The antibody Fv covered a largely helical surface, rich in lysine and arginine, and an adjoining loop on a Toprim domain-containing protein from a Candidatus Woesearchaeota archaeon. All structures and outcomes here came from computed models of the complex, not from measurements.

Target sequence: MEIEQLINNYKDFLVIVEGQKDCQCLQHLGFTHILILNKPLFAVVEEVVAQQPQKVVLLTDLDTAGKKLYRYLYKHLTRHGIPVDDTLRHFLFKETPVRQIEGLCSYLGLHKL

Starting design: VH: EVQLVQSGAEVKKPGASVKVSCKASGYDFDLYDIYWVRQAPGQGLEWIGEIDTDKGTTNFNEKFKSRATLTVDTSTSTAYLELSSLRSEDTAVYYCARDEDPLYWGQGTLVTVSS VL: DIQMTQSPSSLSASVGDRVTITCKASQNIYRSLAWFQQKPGKAPKGLIYSASNLHSGVPSRFSGSGSGTDFTLTISSLQPEDFATYYCQQLRSTPYTFGQGTKVEIK

Numbering runs sequentially along each chain, without an antibody scheme. Binder residues are marked heavy or light, and all others belong to the target.

At the start, acidic heavy-chain residues formed salt bridges with target Lys68, Arg71, Lys75 and Arg79, while the light chain lay along the stretch from Thr78 to Pro83. Each candidate was made from the running best and compared with it, and its mutations were carried forward only if it ranked higher.

## Candidate 1

Heavy D52E lengthened a CDR-H2 aspartate that had no consistent contact with the target. The candidate ranked higher and became the running best. Heavy Glu52 found no lasting partner either, and both the heavy Tyr32 hydrogen bond to Arg71 and the heavy Asp54 salt bridge to Lys68 disappeared. The contacts did not explain the gain.

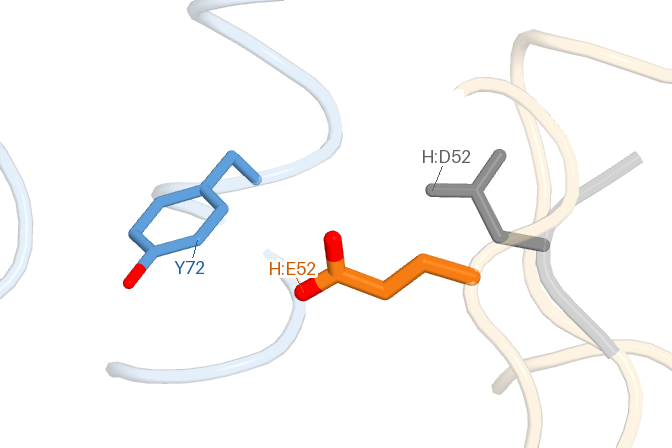
Heavy D52E is shown near target Tyr72, with the old side chain gray, the new one orange and the target's residues blue. Only one of the repeated predictions is pictured each time, with dashes for its possible hydrogen bonds; the discussion ignores those that don't recur across predictions.

## Candidate 2

Heavy D99E was combined with light L91Y and Y96F. Heavy Asp99 had grazed Lys75 and Arg79, light Leu91 had rested against Arg79, and light Tyr96 had just reached it. The modelled interaction got stronger, and all three mutations were kept.

In a shifted pose, heavy Glu99 formed a salt bridge with Arg79, light Phe96 lay against that arginine, and light Tyr91 met Thr78. CDR-H1 gained contacts with Lys67, Tyr70 and Arg71, while some others were lost, including the heavy Glu50 bridge to Lys75. A longer acid and an aromatic face plausibly suited Arg79, but no single mutation could be credited.

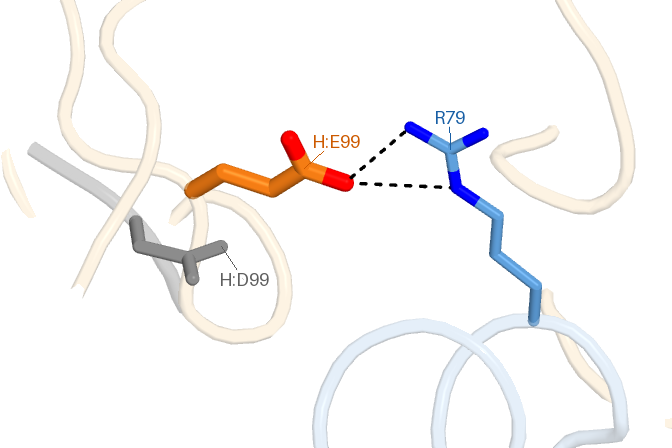
Heavy D99E is shown with target Arg79, the old binder laid onto the new pose.

## Candidate 3

Heavy D101Y, light R31K and light S50F replaced residues that had, respectively, brushed Tyr74, lain against Gly81 and rested on Pro83. This candidate scored below the running best. The pose moved, none of the new side chains held a contact, and light Ser32 lost its hydrogen bonds to the backbone of Thr78 and Arg79. The added rings may have been too bulky for the earlier fit.

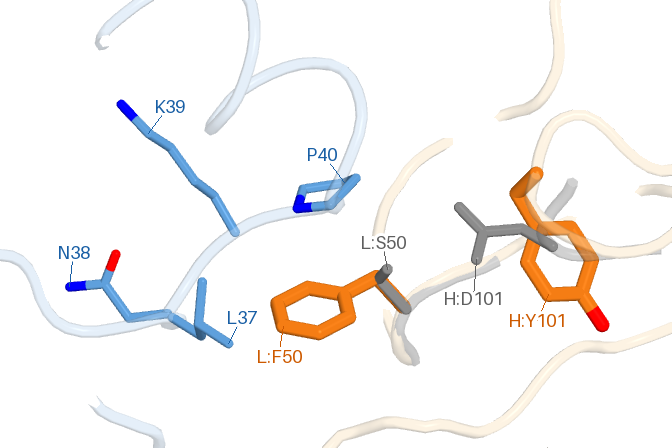
Light S50F and heavy D101Y are shown with target Leu37, Asn38, Lys39 and Pro40, the old binder laid onto the new pose.

## Candidate 4

The mutations were heavy D30N, heavy E52Q and light Y91N. In the running best, heavy Asp30 paired with Lys67 and made a backbone hydrogen bond to Arg71, heavy Glu52 now paired with Lys75, and light Tyr91 leaned on Thr78. The candidate ranked far lower and could not be placed reliably on the target. Neutralizing two acids and removing a ring probably took away several supports at once.

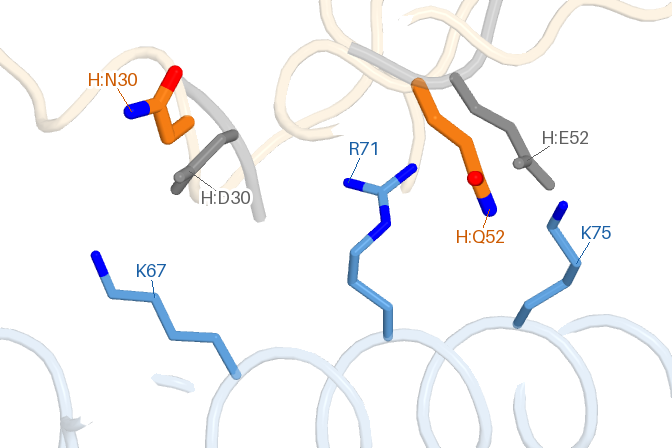
Heavy E52Q and D30N are shown with target Lys67, Arg71 and Lys75, the variant laid onto the earlier pose.

## Candidate 5

Heavy T53L replaced a hydrogen-bond partner of Arg71, and light Y30W enlarged a ring lying against His80. Together they were predicted to be very harmful, and no dependable pose emerged. Either the missing hydroxyl or crowding near His80 could have been responsible.

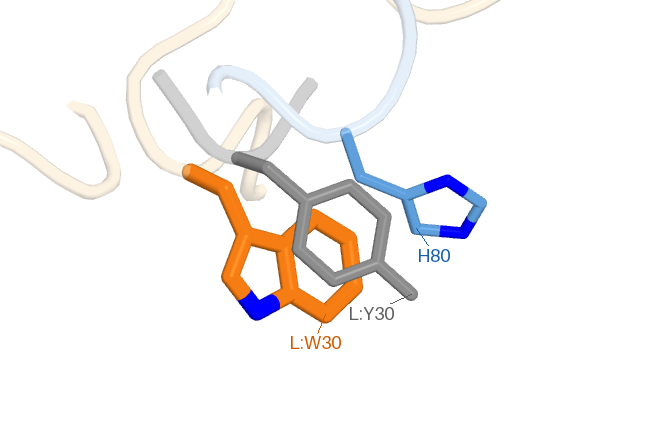
Light Y30W is shown with target His80.

## Candidate 6

Heavy D28N altered a salt-bridge partner of Lys67, and light R92K a side chain resting on His80. The modelled interaction became much weaker. Heavy Asn28 only skimmed Lys67 and Phe93, light Lys92 hardly reached Arg79, and light Ser32 no longer sat against Arg79. Though conservative, the swaps removed a negative charge and a flat guanidinium group, either of which may have mattered.

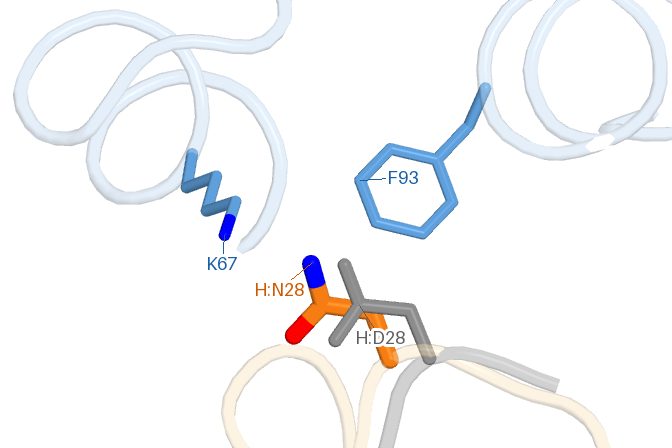
Heavy D28N is shown with target Lys67 and Phe93.

## Candidate 7

Heavy G26T, L31I and Y32L all fell in CDR-H1. Heavy Gly26 had grazed His90, and heavy Leu31 had lain against Lys67 and Tyr70, with a backbone hydrogen bond to Arg71. Heavy Tyr32 had nestled against Tyr70 and Tyr74 while hydrogen bonding to Tyr70 and Asp86.

The candidate ranked lower. Of those contacts only the backbone bond survived, heavy Leu32 merely brushed Arg71, and heavy Asp28 lost its bridge to Lys67. The new shapes seemed a poorer match for the target's tyrosines.

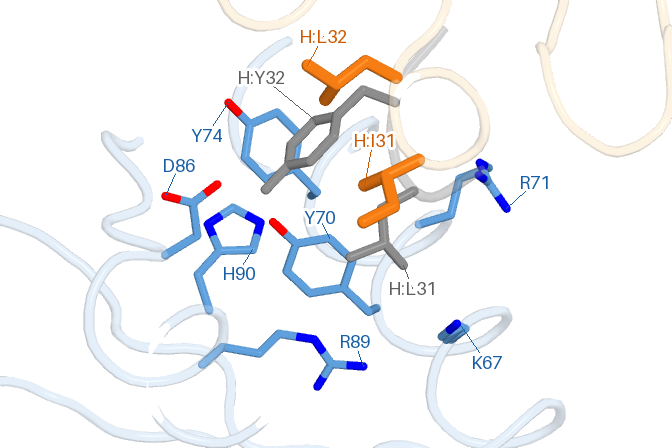
Heavy L31I and Y32L are shown with target Lys67, Tyr70, Arg71, Tyr74, Asp86, Arg89 and His90.

## Candidate 8

Heavy D30E extended the acid that contacted Lys67 and Arg71, and light R92Y replaced the arginine beside His80. The pair scored far below the running best. The pose was too uncertain to read contacts from, so the cause remained unclear, although keeping the charge at heavy position 30 had not protected the combination.

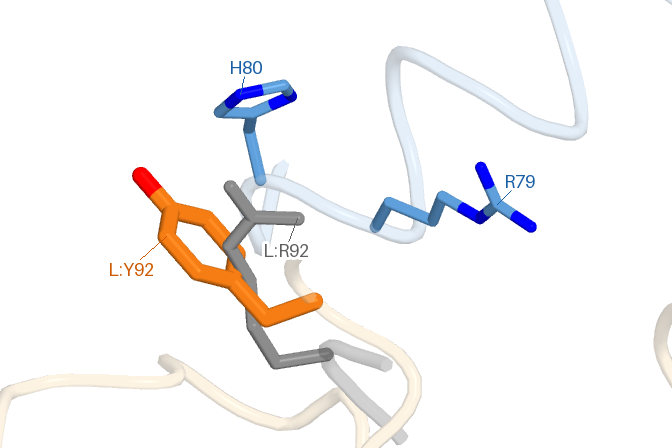
Light R92Y is shown with target Arg79 and His80.

## Candidate 9

Light T94I changed a CDR-L3 threonine in only glancing contact with Arg79. This single mutation was predicted to be very harmful, leaving no trustworthy placement of the Fv. So faint a contact did not explain the loss; the threonine may have helped shape its loop.

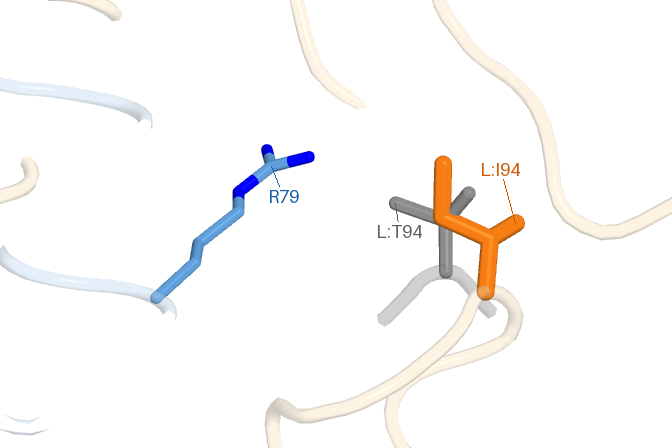
Light T94I is shown with target Arg79, the variant laid onto the earlier pose.

## Candidate 10

Light Y30T and F96D exchanged the rings lying against His80 and Arg79, respectively, for small polar side chains. The candidate ranked far lower, and its binding mode was unresolved. An aspartate could in principle have paired with Arg79, but any such attraction apparently failed to make up for the lost aromatic surface.

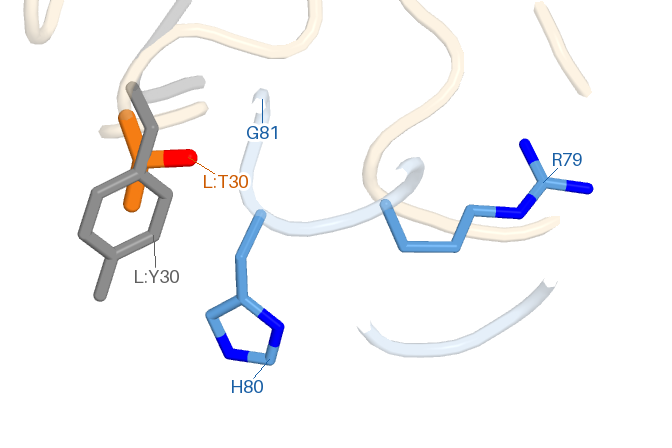
Light Y30T is shown with target Arg79, His80 and Gly81.

## Candidate 11

Light Y91L restored the starting leucine in place of the tyrosine on Thr78. The modelled interaction got much weaker, and no reliable pose was found. This reversion isolated one mutation from candidate 2 and showed that the running best depended on light Tyr91, perhaps because its ring spanned a gap to Thr78 that leucine could not.

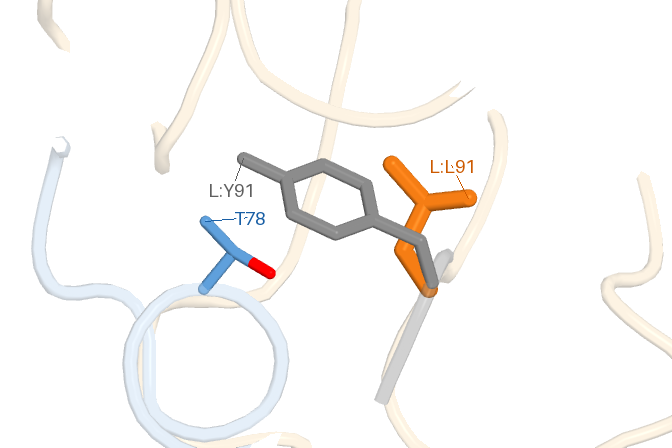
Light Y91L is shown with target Thr78, the variant laid onto the earlier pose.

## Candidate 12

Heavy E50D came with light S32P and Y49S. Heavy Glu50 had paired with Arg79, and light Tyr49, in the framework, had just reached Pro83. Light Ser32 had sat against Arg79 and hydrogen bonded to the backbone of Thr78, Arg79 and Gly81.

The candidate scored far below the running best and gave no credible pose. Proline cannot donate hydrogen bonds and restricts the backbone, which made it a plausible cause, but it was not tested alone.

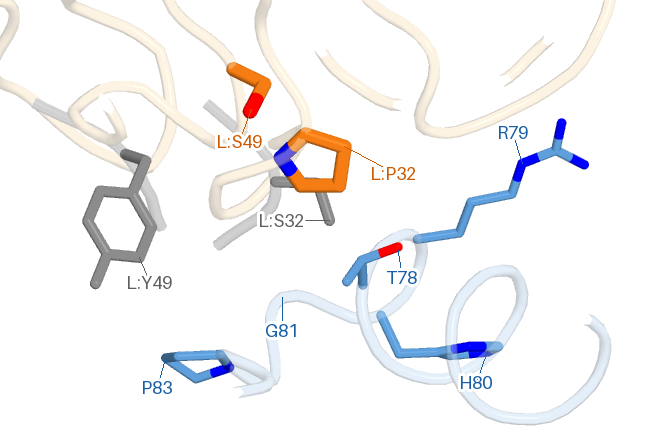
Light S32P and Y49S are shown with target Thr78, Arg79, His80, Gly81 and Pro83.

## Candidate 13

Heavy K55E reversed the charge of a residue with no regular target partner, and heavy E100I replaced a glutamate lying against Tyr74. The pair was predicted to be helpful, and this candidate became the running best.

Heavy Glu55 also lacked a partner, and heavy Ile100 only brushed Tyr74 and Thr78, so direct contacts did not account for the gain. A better charge match between CDR-H2 and the basic helix, or a less polar neighbor for Tyr74, may have contributed.

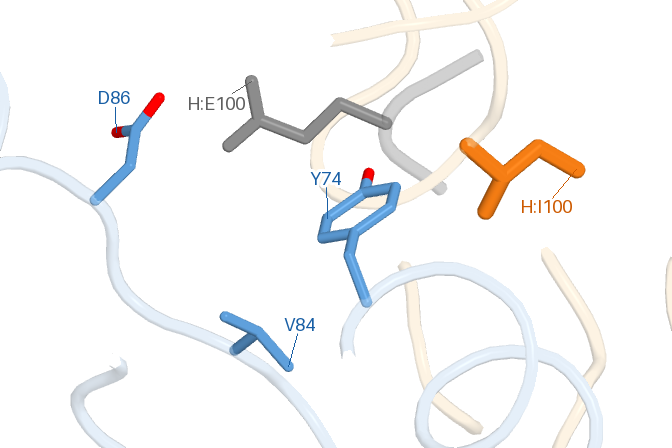
Heavy E100I is shown with target Tyr74, Val84 and Asp86.

## Candidate 14

Heavy D30E and Y32F were joined by light Y91L. Heavy Asp30 had contacted Lys67 and Arg71, heavy Tyr32 had engaged Tyr70, Tyr74 and Asp86, and light Tyr91 had covered Thr78. The modelled interaction weakened.

Heavy Glu30 kept the backbone bond to Arg71 but not the bridge to Lys67, and heavy Phe32 kept the packing without the hydrogen bonds. Light Leu91 only grazed Arg79, and light Ser32 lost its bonds to the Arg79 and Gly81 backbone. These losses probably outweighed new contacts elsewhere with Phe93 and Tyr74.

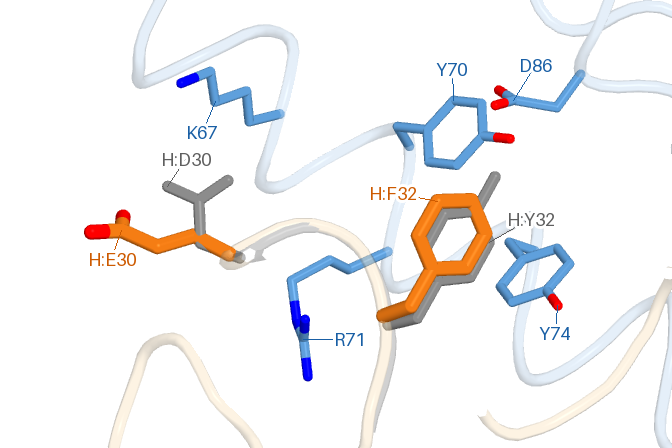
Heavy Y32F and D30E are shown with target Lys67, Tyr70, Arg71, Tyr74 and Asp86.

## Candidate 15

Light S50E placed an acid where a CDR-L2 serine had rested on Pro83. The candidate ranked far lower, with no well-defined pose. Together with the phenylalanine in candidate 3, this suggested that there was little room beside the target's loop.

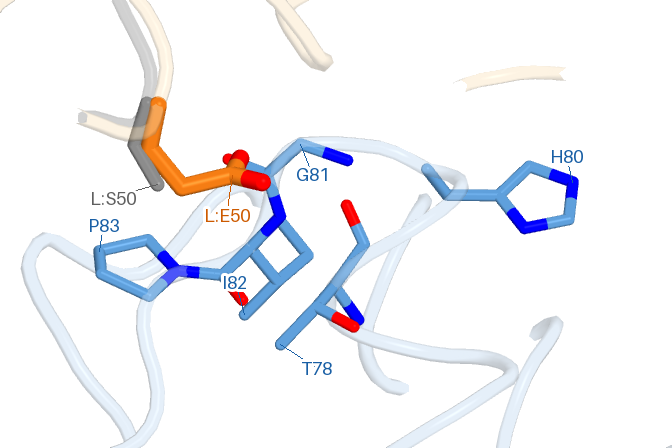
Light S50E is shown with target Thr78, His80, Gly81, Ile82 and Pro83, the variant laid onto the earlier pose.

## Candidate 16

Heavy D33E lengthened an acid bridging Arg71 and Lys75, and light R92I replaced the arginine against His80. The combination was predicted to be harmful. Heavy Glu33 paired with Lys75 and Arg79 instead, and light Ile92 scarcely reached Arg79. Contacts were gained and lost elsewhere, with heavy Leu31 giving up its backbone bond to Arg71. A looser hold on Arg71 or His80 could have explained the drop.

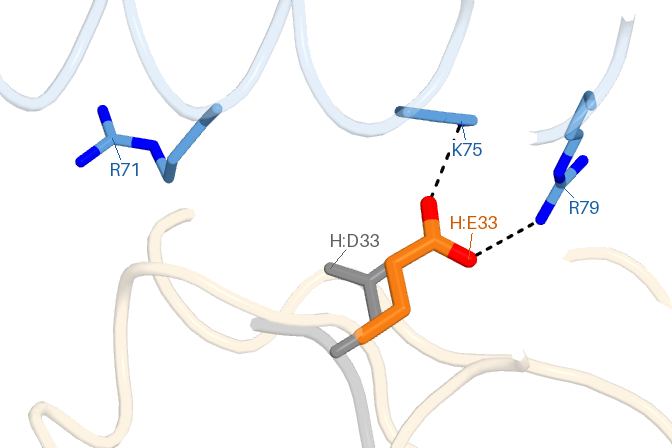
Heavy D33E is shown with target Arg71, Lys75 and Arg79.

## Candidate 17

Heavy E50K reversed the charge of a salt-bridge partner of Arg79. It ranked about level with the running best and was not carried forward. Heavy Lys50 sat near the like charge of Lys75, while heavy Asp28 gained contact with Phe93 and light Arg92 bonded to the Arg79 backbone. Those gains may have compensated, or heavy Glu99 may have been partner enough for Arg79.

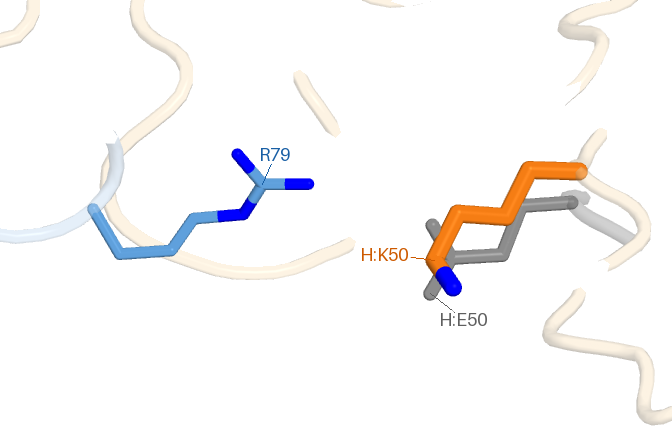
Heavy E50K is shown with target Arg79.

## Candidate 18

Light Y91V put a short, branched side chain in place of the ring on Thr78. The candidate scored below the running best. Light Val91 lost Thr78 and only skimmed Arg79, although heavy Asp28 gained packing against Lys67. As with leucine, a smaller aliphatic residue seemed unable to match the tyrosine's reach.

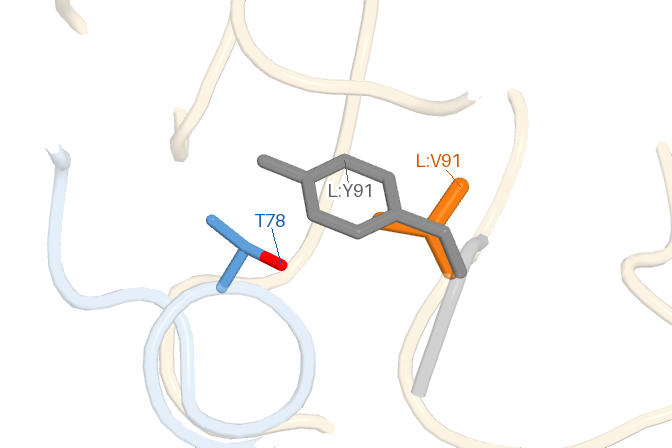
Light Y91V is shown with target Thr78.

## The final design and what the target wanted

Candidate 13 was the overall best: VH: EVQLVQSGAEVKKPGASVKVSCKASGYDFDLYDIYWVRQAPGQGLEWIGEIETDEGTTNFNEKFKSRATLTVDTSTSTAYLELSSLRSEDTAVYYCAREIDPLYWGQGTLVTVSS VL: DIQMTQSPSSLSASVGDRVTITCKASQNIYRSLAWFQQKPGKAPKGLIYSASNLHSGVPSRFSGSGSGTDFTLTISSLQPEDFATYYCQQYRSTPFTFGQGTKVEIK

It carried heavy D52E, K55E, D99E and E100I with light L91Y and Y96F. It ranked far higher than the start, and its interface was predicted with moderate confidence.

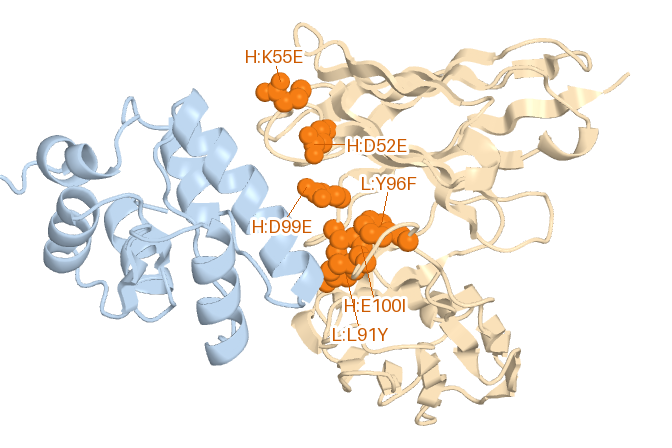
The whole final complex is shown with the target pale blue, the binder pale orange and the side chains that differ from the start as orange spheres.

The predictions favored an acidic heavy chain along the basic helix: heavy Asp28 and Asp30 at Lys67, heavy Asp33 and Asp54 at Arg71, heavy Asp33 and Glu52 at Lys75, and heavy Glu99 at Arg79. The salt bridge from heavy Glu50 appeared dispensable. Heavy Leu31 and Tyr32 supplied packing around Tyr70, and the hydroxyl-bearing heavy Tyr32 and Thr53 added hydrogen bonds.

On the light chain, the models favored rings, with light Tyr91 on Thr78, light Phe96 on Arg79, and light Tyr30 joining light Arg92 on His80. Small residues suited the target's loop, where light Ser32 bonded to the backbone and light Ser50 met Pro83.

The clearest changes to avoid, each predicted to be harmful alone, were a smaller aliphatic residue at light 91, glutamate at light 50 and isoleucine at light 94. Neutralizing or lengthening the CDR-H1 acids, removing the other interface rings and replacing light Arg92 were also disfavored, though only in combinations that left their separate effects uncertain.